The target is a DUF3006 domain-containing protein from Oceanobacillus iheyensis, possibly a single domain of it. The site lies mostly on β-strands and mixes hydrophobic side chains with charged ones. The binder is a nanobody (VHH).

Target sequence: MKGIIDRFEKDFAVILVEEQQKEYVLQKSNLPTGCTINSVVQIDERNGQLHVTLDYQQKKQLQDKATALRKALLNKKNPSKLKRKK

Starting nanobody: QVQLQQSGGGLVQAGGSLRLSCAASGRIFDYVVFGWFRQAPGKEREFVGGINFFRDTTTYADSVRGRFTISRDDAKATVYLQMNSLKPEDTAVYYCATGFSTTQIDRADNYDIWGQGTQVTVSS

Modelled complex:
């Protein structure tokens, strides 16, 4: 299931799972490296343990879309002159 | 793998008391909620009470409020259910359970790990 890290309180992370309309709480030591507020995570419950992984795929897709849009806006404004300055 | 080991229970006369124990095989800090449930023959499993370790609060079903008390011993990774003023309708198999969601702690599907169950029989 997919969650978003909402906040950190002491040694705990609070994760919101909109799909279930639930709040999950787990120790920060159980999070993968690189988790921050608003990180998207995948949560897998197996045999009484939460397995949490970062969702890099969604982050990469957003970064790729921003890069593509930035290039498109530059080409509309001045598509030929950018090459001359470089 | 985390396991819950239950103990206590047995036969008691109406008005009597029992204390159930639920010991975790891991550190209690790895779990944020514990719930106690019970199931009488031919009935669905029902919530008895639960403890939220994240907010340090307890919740009880109306049928047991004022008679049952949940407590913990962090050093022993154990949660207790003290049952006082027992009635014949308290006769059931009692289960402890633990999980990670602080939402809907009164629902059985909120819990991933369950104890083996302990029979409590209250005679008149």
């Amino acid at each position: 299931m997919k969650g978003i890290i909402d906040r950190f309180e002491k040694d705990f992370a609070v994760i919101l799972v909109e799909e279930q309309q639930k709040e999950y709480v787990l120790q920060k030591s159980n999070l993968p490296t690189g988790c921050t507020i608003n990180s998207v995570v995948q949560i897998d419950e197996r045999n009484g343990q939460l397995h949490v992984t970062l969702d890099y795929q969604q982050k990469k897709q957003l970064q790729d879309k921003a890069t593509a849009l930035r290039k498109a806006l530059l080409n509309k404004k001045n598509p030929s002159k950018l090459k001359r300055k470089k | 793998q985390v396991q819950l080991q239950q103990s206590g229970g047995g036969l008691v006369q109406a008005g009597g008391s029992l204390r159930l124990s639920c010991a975790a095989s891991g550190r209690i800090f790895d779990y944020v909620v514990f719930g106690w449930f019970r199931q009488a023959p031919g009935k669905e499993r029902e919530f008895v009470g639960g403890i939220n370790f994240f907010r340090d609060t307890t919740t009880y079903a109306d049928s047991v409020r004022g008679r049952f008390t949940i407590s913990r011993d962090d050093a022993k990774a154990t949660v207790y259910l003290q049952m006082n003023s027992l009635k014949p309708e308290d006769t059931a198999v009692y289960y402890c359970a633990t999980g990670f969601s602080t939402t809907q702690i009164d629902r059985a599907d909120n819990y991933d790990i369950w104890g083996q169950g302990t029979q409590v029989t209250v005679s008149s």

All structures here are computer models, and the effects on binding are calculated from them rather than measured. Residues are numbered sequentially along each chain, not by an antibody scheme. Every change is made in the nanobody, and each candidate is compared with its parent, the best design so far.

What does Thr102→Val do? In CDR3, the threonine pairs backbone to backbone with target Glu23 and makes a further hydrogen bond to it.

Result: Predicted binding is about the same, so the parent stays. Valine keeps the backbone pairing and trades the other bond for packing against target Val25, apparently an even exchange.

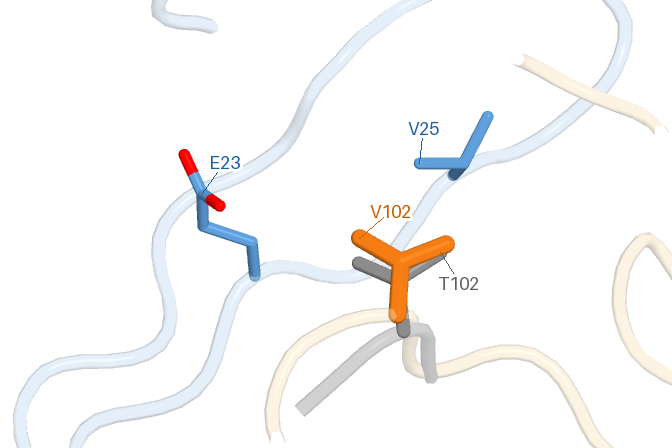
Thr102→Val beside target Glu23 and Val25, with the old side chain gray, the new one orange and target residues blue. The close-ups each come from a single predicted structure, whose polar contacts are dashed; the description keeps to bonds found in a majority of the models.

How does Phe29→His + Thr103→Lys fare? The backbone of Phe29 in CDR1 hydrogen-bonds to target Gln27, while Thr103 in CDR3 rests against target Lys22 and bonds to the Glu23 backbone.

Result: The pair is predicted to weaken binding and is dropped. No reliable pose emerges. Repulsion between the new lysine and target Lys22 is plausible, but neither change can be singled out.

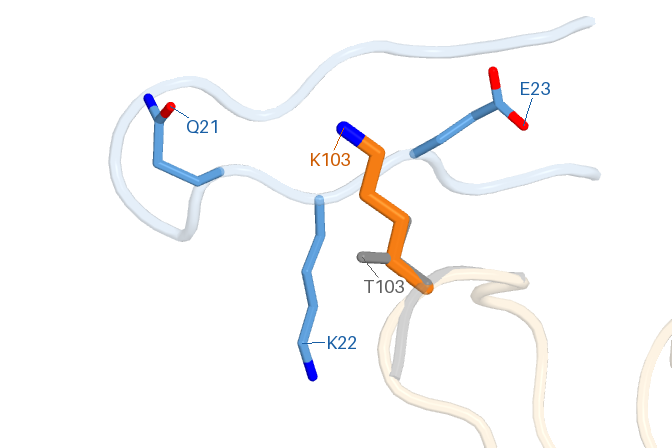
Thr103→Lys, overlaid on the parent's pose, near target Gln21, Lys22 and Glu23.

What follows from Thr102→Lys, which replaces the threonine bonded to target Glu23?

Result: The calculation disfavors it, and its placement is uncertain. Since valine is tolerated here, lysine's length or charge is a likelier problem than the missing hydroxyl.

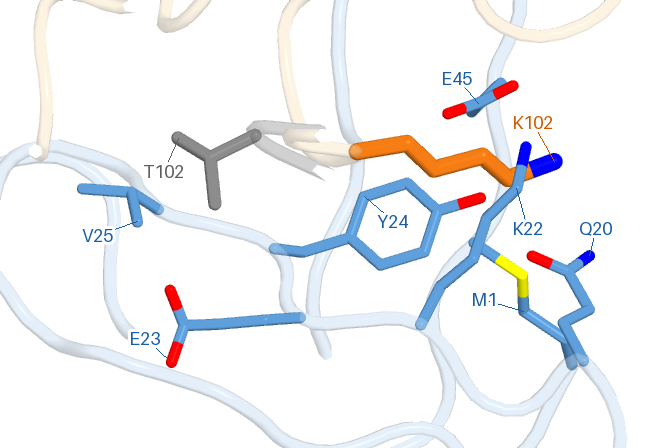
Thr102→Lys, overlaid on the parent's pose, near target Lys22, Glu23, Tyr24 and Val25.

What is the effect of Phe54→Ile? This CDR2 ring lies against target Glu9, Phe12, Val14 and Val25.

Result: The candidate is expected to be a weaker binder and cannot be placed with confidence. Isoleucine is also hydrophobic, but may cover this patch less well than a broad ring.

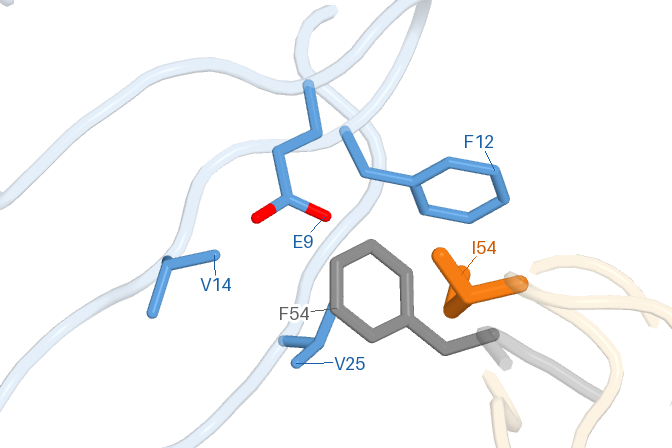
Phe54→Ile among target Glu9, Phe12, Val14 and Val25.

How does Arg55→Phe compare? The CDR2 arginine sits close to another positive charge, target Arg7.

Result: It scores below the parent, with no dependable pose to explain why. Arginine may offer something, perhaps attraction to nearby acidic groups, that outweighs the repulsion.

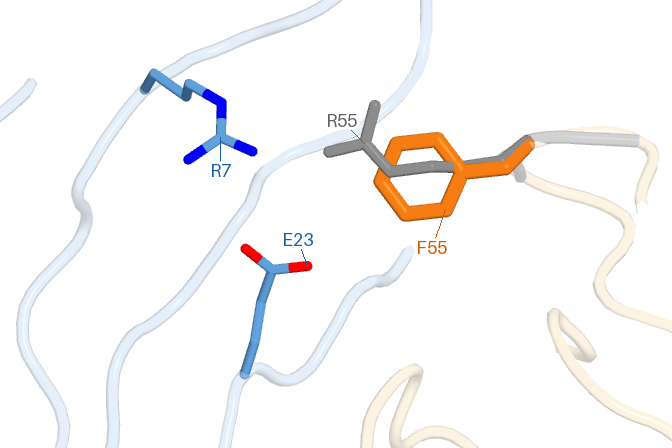
Arg55→Phe, overlaid on the parent's pose, near target Arg7 and Glu23.

What happens with Asn110→Lys, where the CDR3 asparagine hydrogen-bonds to target Lys22?

Result: Predicted binding is weaker, and the geometry is unresolved. The likely cost is that a hydrogen-bond acceptor gives way to a positive charge facing another lysine.

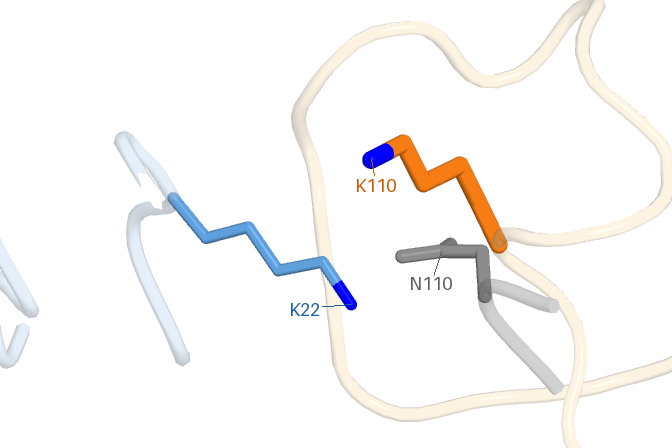
Asn110→Lys beside target Lys22.

What does Phe100→His do? This CDR3 residue pairs its backbone with that of target Val25 and leans on Gln49 and Leu50.

Result: It scores level with the parent and is not kept. Histidine retains the backbone pairing and contacts target Tyr24, Leu26 and Leu50, while binder Thr102 gains contact with target Val25. One ring seems to stand in for the other.

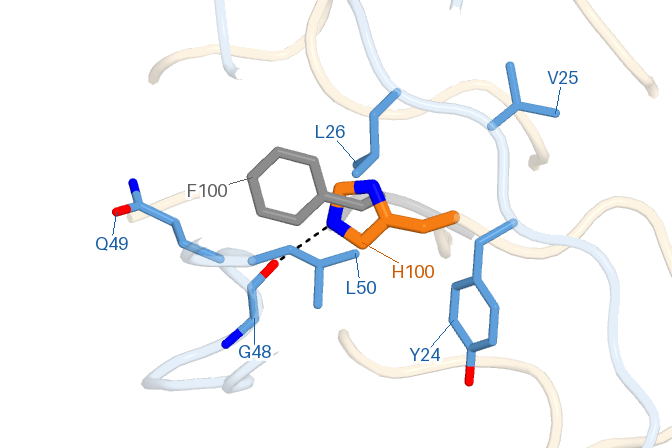
Phe100→His with target Tyr24, Val25, Leu26, Gln49 and Leu50.

How does Val32→Pro fare? The CDR1 valine touches target Phe12 and Val25.

Result: The calculation has no clear preference, so valine stays. Proline touches only Val25, and a new contact between binder Thr102 and that same target residue may offset the loss.

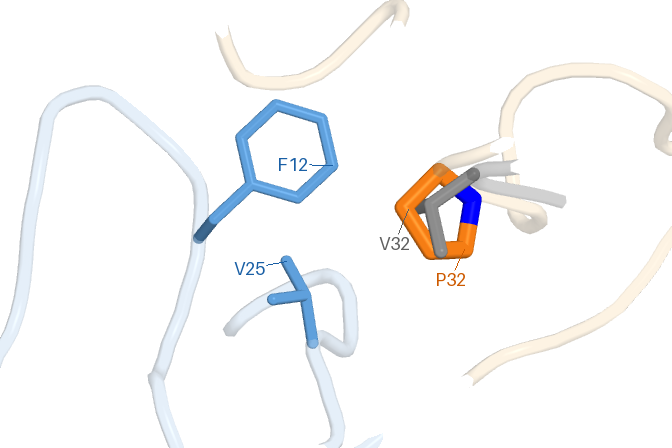
Val32→Pro beside target Phe12 and Val25.

What comes of Asp112→Ser? The CDR3 aspartate lies near target Glu45, which is also negative.

Result: The change is predicted to strengthen binding, and this candidate becomes the parent. Serine hydrogen-bonds to Glu45, so the gain probably comes from turning a repulsion into an attraction.

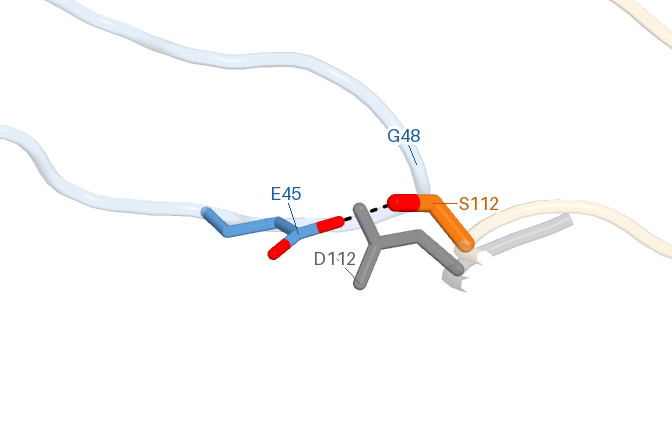
Asp112→Ser near target Glu45 and Gly48.

What is the effect of Ser101→Asn? In CDR3, the serine hydrogen-bonds to the backbone of target Glu23 and rests on Tyr24.

Result: This candidate scores below the parent. Asparagine still touches Tyr24 but loses the hydrogen bond, and binder Phe100 loses its own contact with that tyrosine. The larger polar group may fit poorly and lack a partner.

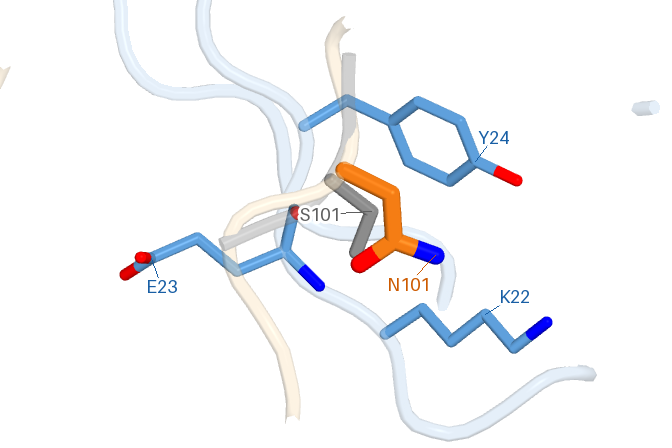
Ser101→Asn beside target Lys22, Glu23 and Tyr24.

How does Phe100→His fare in the parent carrying Ser112? Here the phenylalanine contacts target Tyr24, Leu26, Gln49 and Leu50 and pairs with the Val25 backbone.

Result: It is favored by the calculation and carried forward. Histidine keeps the pairing and the Tyr24 and Leu50 contacts, and adds a hydrogen bond to the backbone of target Gly48. That bond, absent when the same change made no difference, may explain the gain, which suggests that a residue's value depends on its neighbors.

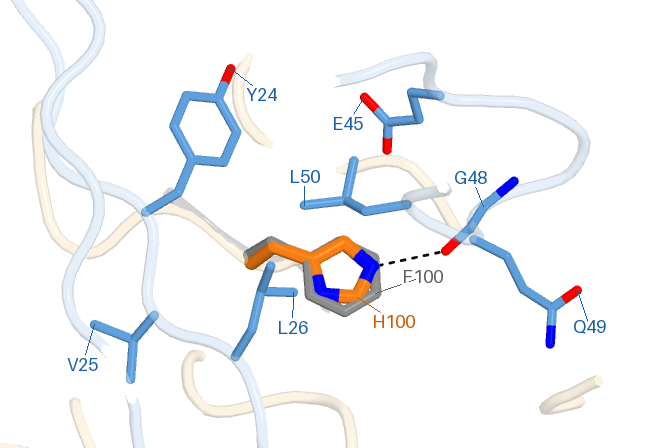
Phe100→His, with the parent overlaid on the new pose, near target Tyr24, Val25, Glu45, Gly48 and Leu50.

What does Val32→Ile + Thr102→Val do? Val32 touches target Phe12 and Val25, and Thr102 hydrogen-bonds to target Glu23.

Result: Predicted binding is stronger, and both changes join the parent. Ile32 keeps the same partners, while Val102 holds the backbone pairing and packs against target Glu23 and Val25. Elsewhere, binder Val2 gains contact with target Gly48 as binder Tyr31 loses its hydrogen bond and packing there, and binder His100 trades target Tyr24 for Gln49. Fuller hydrophobic cover of Val25 may be the reason. Neither change earns sole credit, since Val102 alone was neutral in an earlier parent and Ile32 is untested alone.

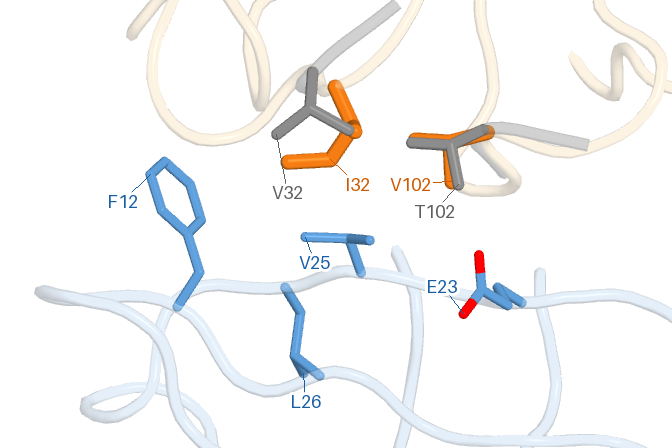
Val32→Ile + Thr102→Val with target Phe12, Glu23, Val25 and Leu26.

What follows from Phe54→His + Ser101→Asp? Phe54 covers target Glu9, Phe12, Val14 and Val25, while Ser101 meets target Tyr24 and bonds to the Glu23 backbone.

Result: The candidate is expected to be a far weaker binder, and no trustworthy pose is found. A more polar ring on the hydrophobic patch and a negative charge near Glu23 could both hurt, though their shares cannot be separated.

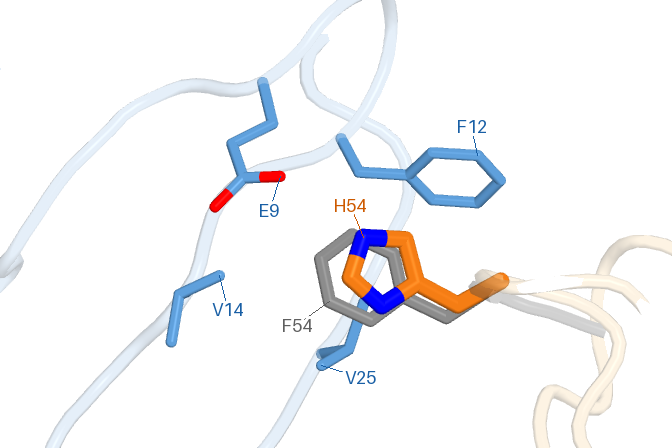
Phe54→His, overlaid on the parent's pose, among target Glu9, Phe12, Val14 and Val25.

How does Phe29→Tyr compare? In this parent, the CDR1 phenylalanine only grazes target Gln27.

Result: Predicted binding is essentially unchanged, and the parent stays. Tyrosine makes a backbone hydrogen bond to Gln27, and its added hydroxyl appears to contribute little.

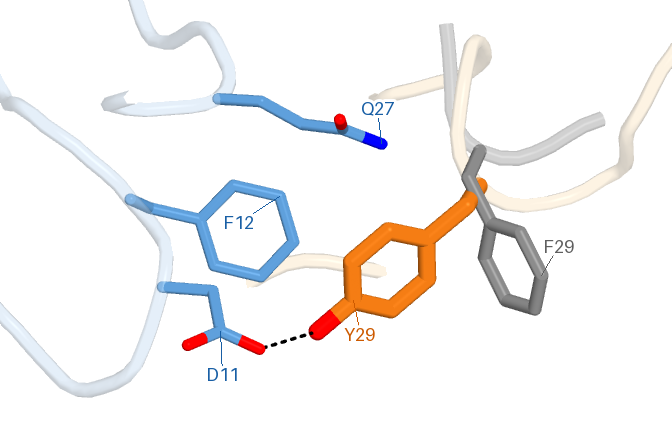
Phe29→Tyr near target Asp11, Phe12 and Gln27.

What happens with Ser101→Val? The serine still bonds to the backbone of target Glu23 and touches Tyr24.

Result: The candidate scores above the parent and replaces it. Valine gives up the hydrogen bond but nestles against target Lys22 and Tyr24. Binder Ile32 now reaches target Leu26, and binder Thr103 shifts its packing from target Lys22 to Glu23. Asparagine lost the same bond and was disfavored, so compact nonpolar packing probably repays the loss here.

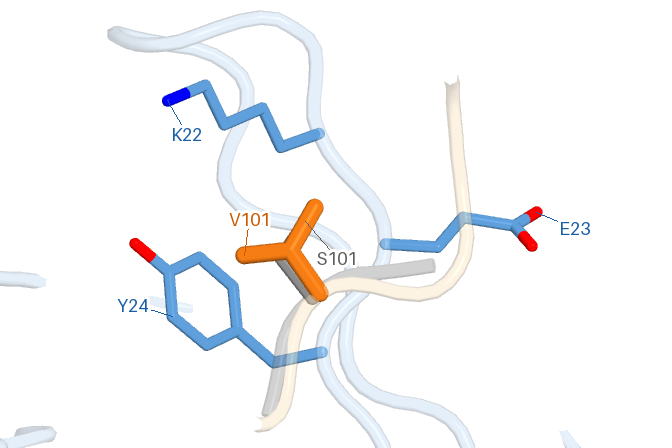
Ser101→Val beside target Lys22, Glu23 and Tyr24.

What does Phe29→Leu do, at a residue whose backbone now hydrogen-bonds to target Gln27?

Result: It scores about the same as the parent and is not adopted. Leucine makes the same bond, which suggests that the side chain matters little among these bulky residues.

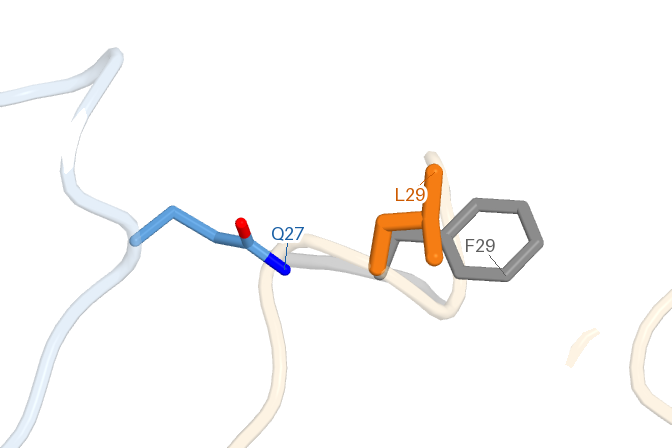
Phe29→Leu beside target Gln27.

The best design overall carries Val32→Ile + Phe100→His + Ser101→Val + Thr102→Val + Asp112→Ser. It is expected to be a far stronger binder than the starting nanobody, and its interface is modelled with confidence.

Final sequence: QVQLQQSGGGLVQAGGSLRLSCAASGRIFDYIVFGWFRQAPGKEREFVGGINFFRDTTTYADSVRGRFTISRDDAKATVYLQMNSLKPEDTAVYYCATGHVVTQIDRADNYSIWGQGTQVTVSS

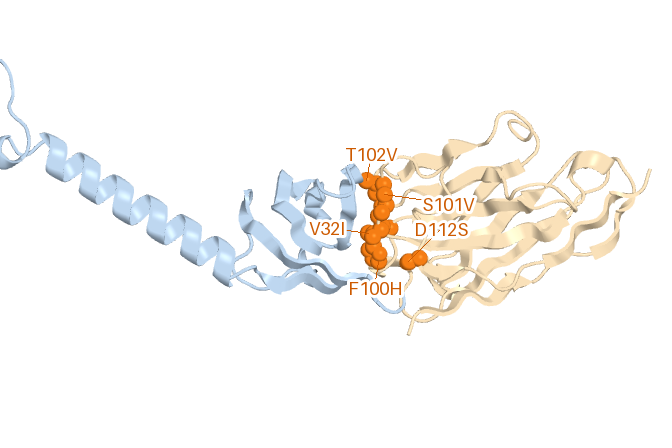
The whole final complex, with the target pale blue, the binder pale orange and side chains that differ from the start as orange spheres.

The predictions favor a binder whose CDR3 runs along the target strand from Lys22 to Val25, anchored by backbone hydrogen bonds from binder positions 100 and 102. Compact, nonpolar valines suit positions 101 and 102. Alongside them, the aromatic ring of binder Phe54 and an aliphatic residue such as Ile32 cover the patch around target Phe12 and Val25.

Around this core, the calculation favors polar partners. In the final model, binder Ser112 and His100 both hydrogen-bond to target Glu45, binder Asn110 to target Lys22, and binder Thr103 to the target Glu23 backbone. Binder Arg55 forms a salt bridge with target Glu9 despite the nearby Arg7. Binder Val2 and Ile113 rest on the target loop at Asn47 and Gly48, while position 29 accepts phenylalanine, tyrosine or leucine.

The predictions argue against an acid at binder position 112, lysine at 102 or 110, asparagine at 101, isoleucine at 54 and phenylalanine at 55. His29 with Lys103, and especially His54 with Asp101, are also disfavored, though tested only as pairs.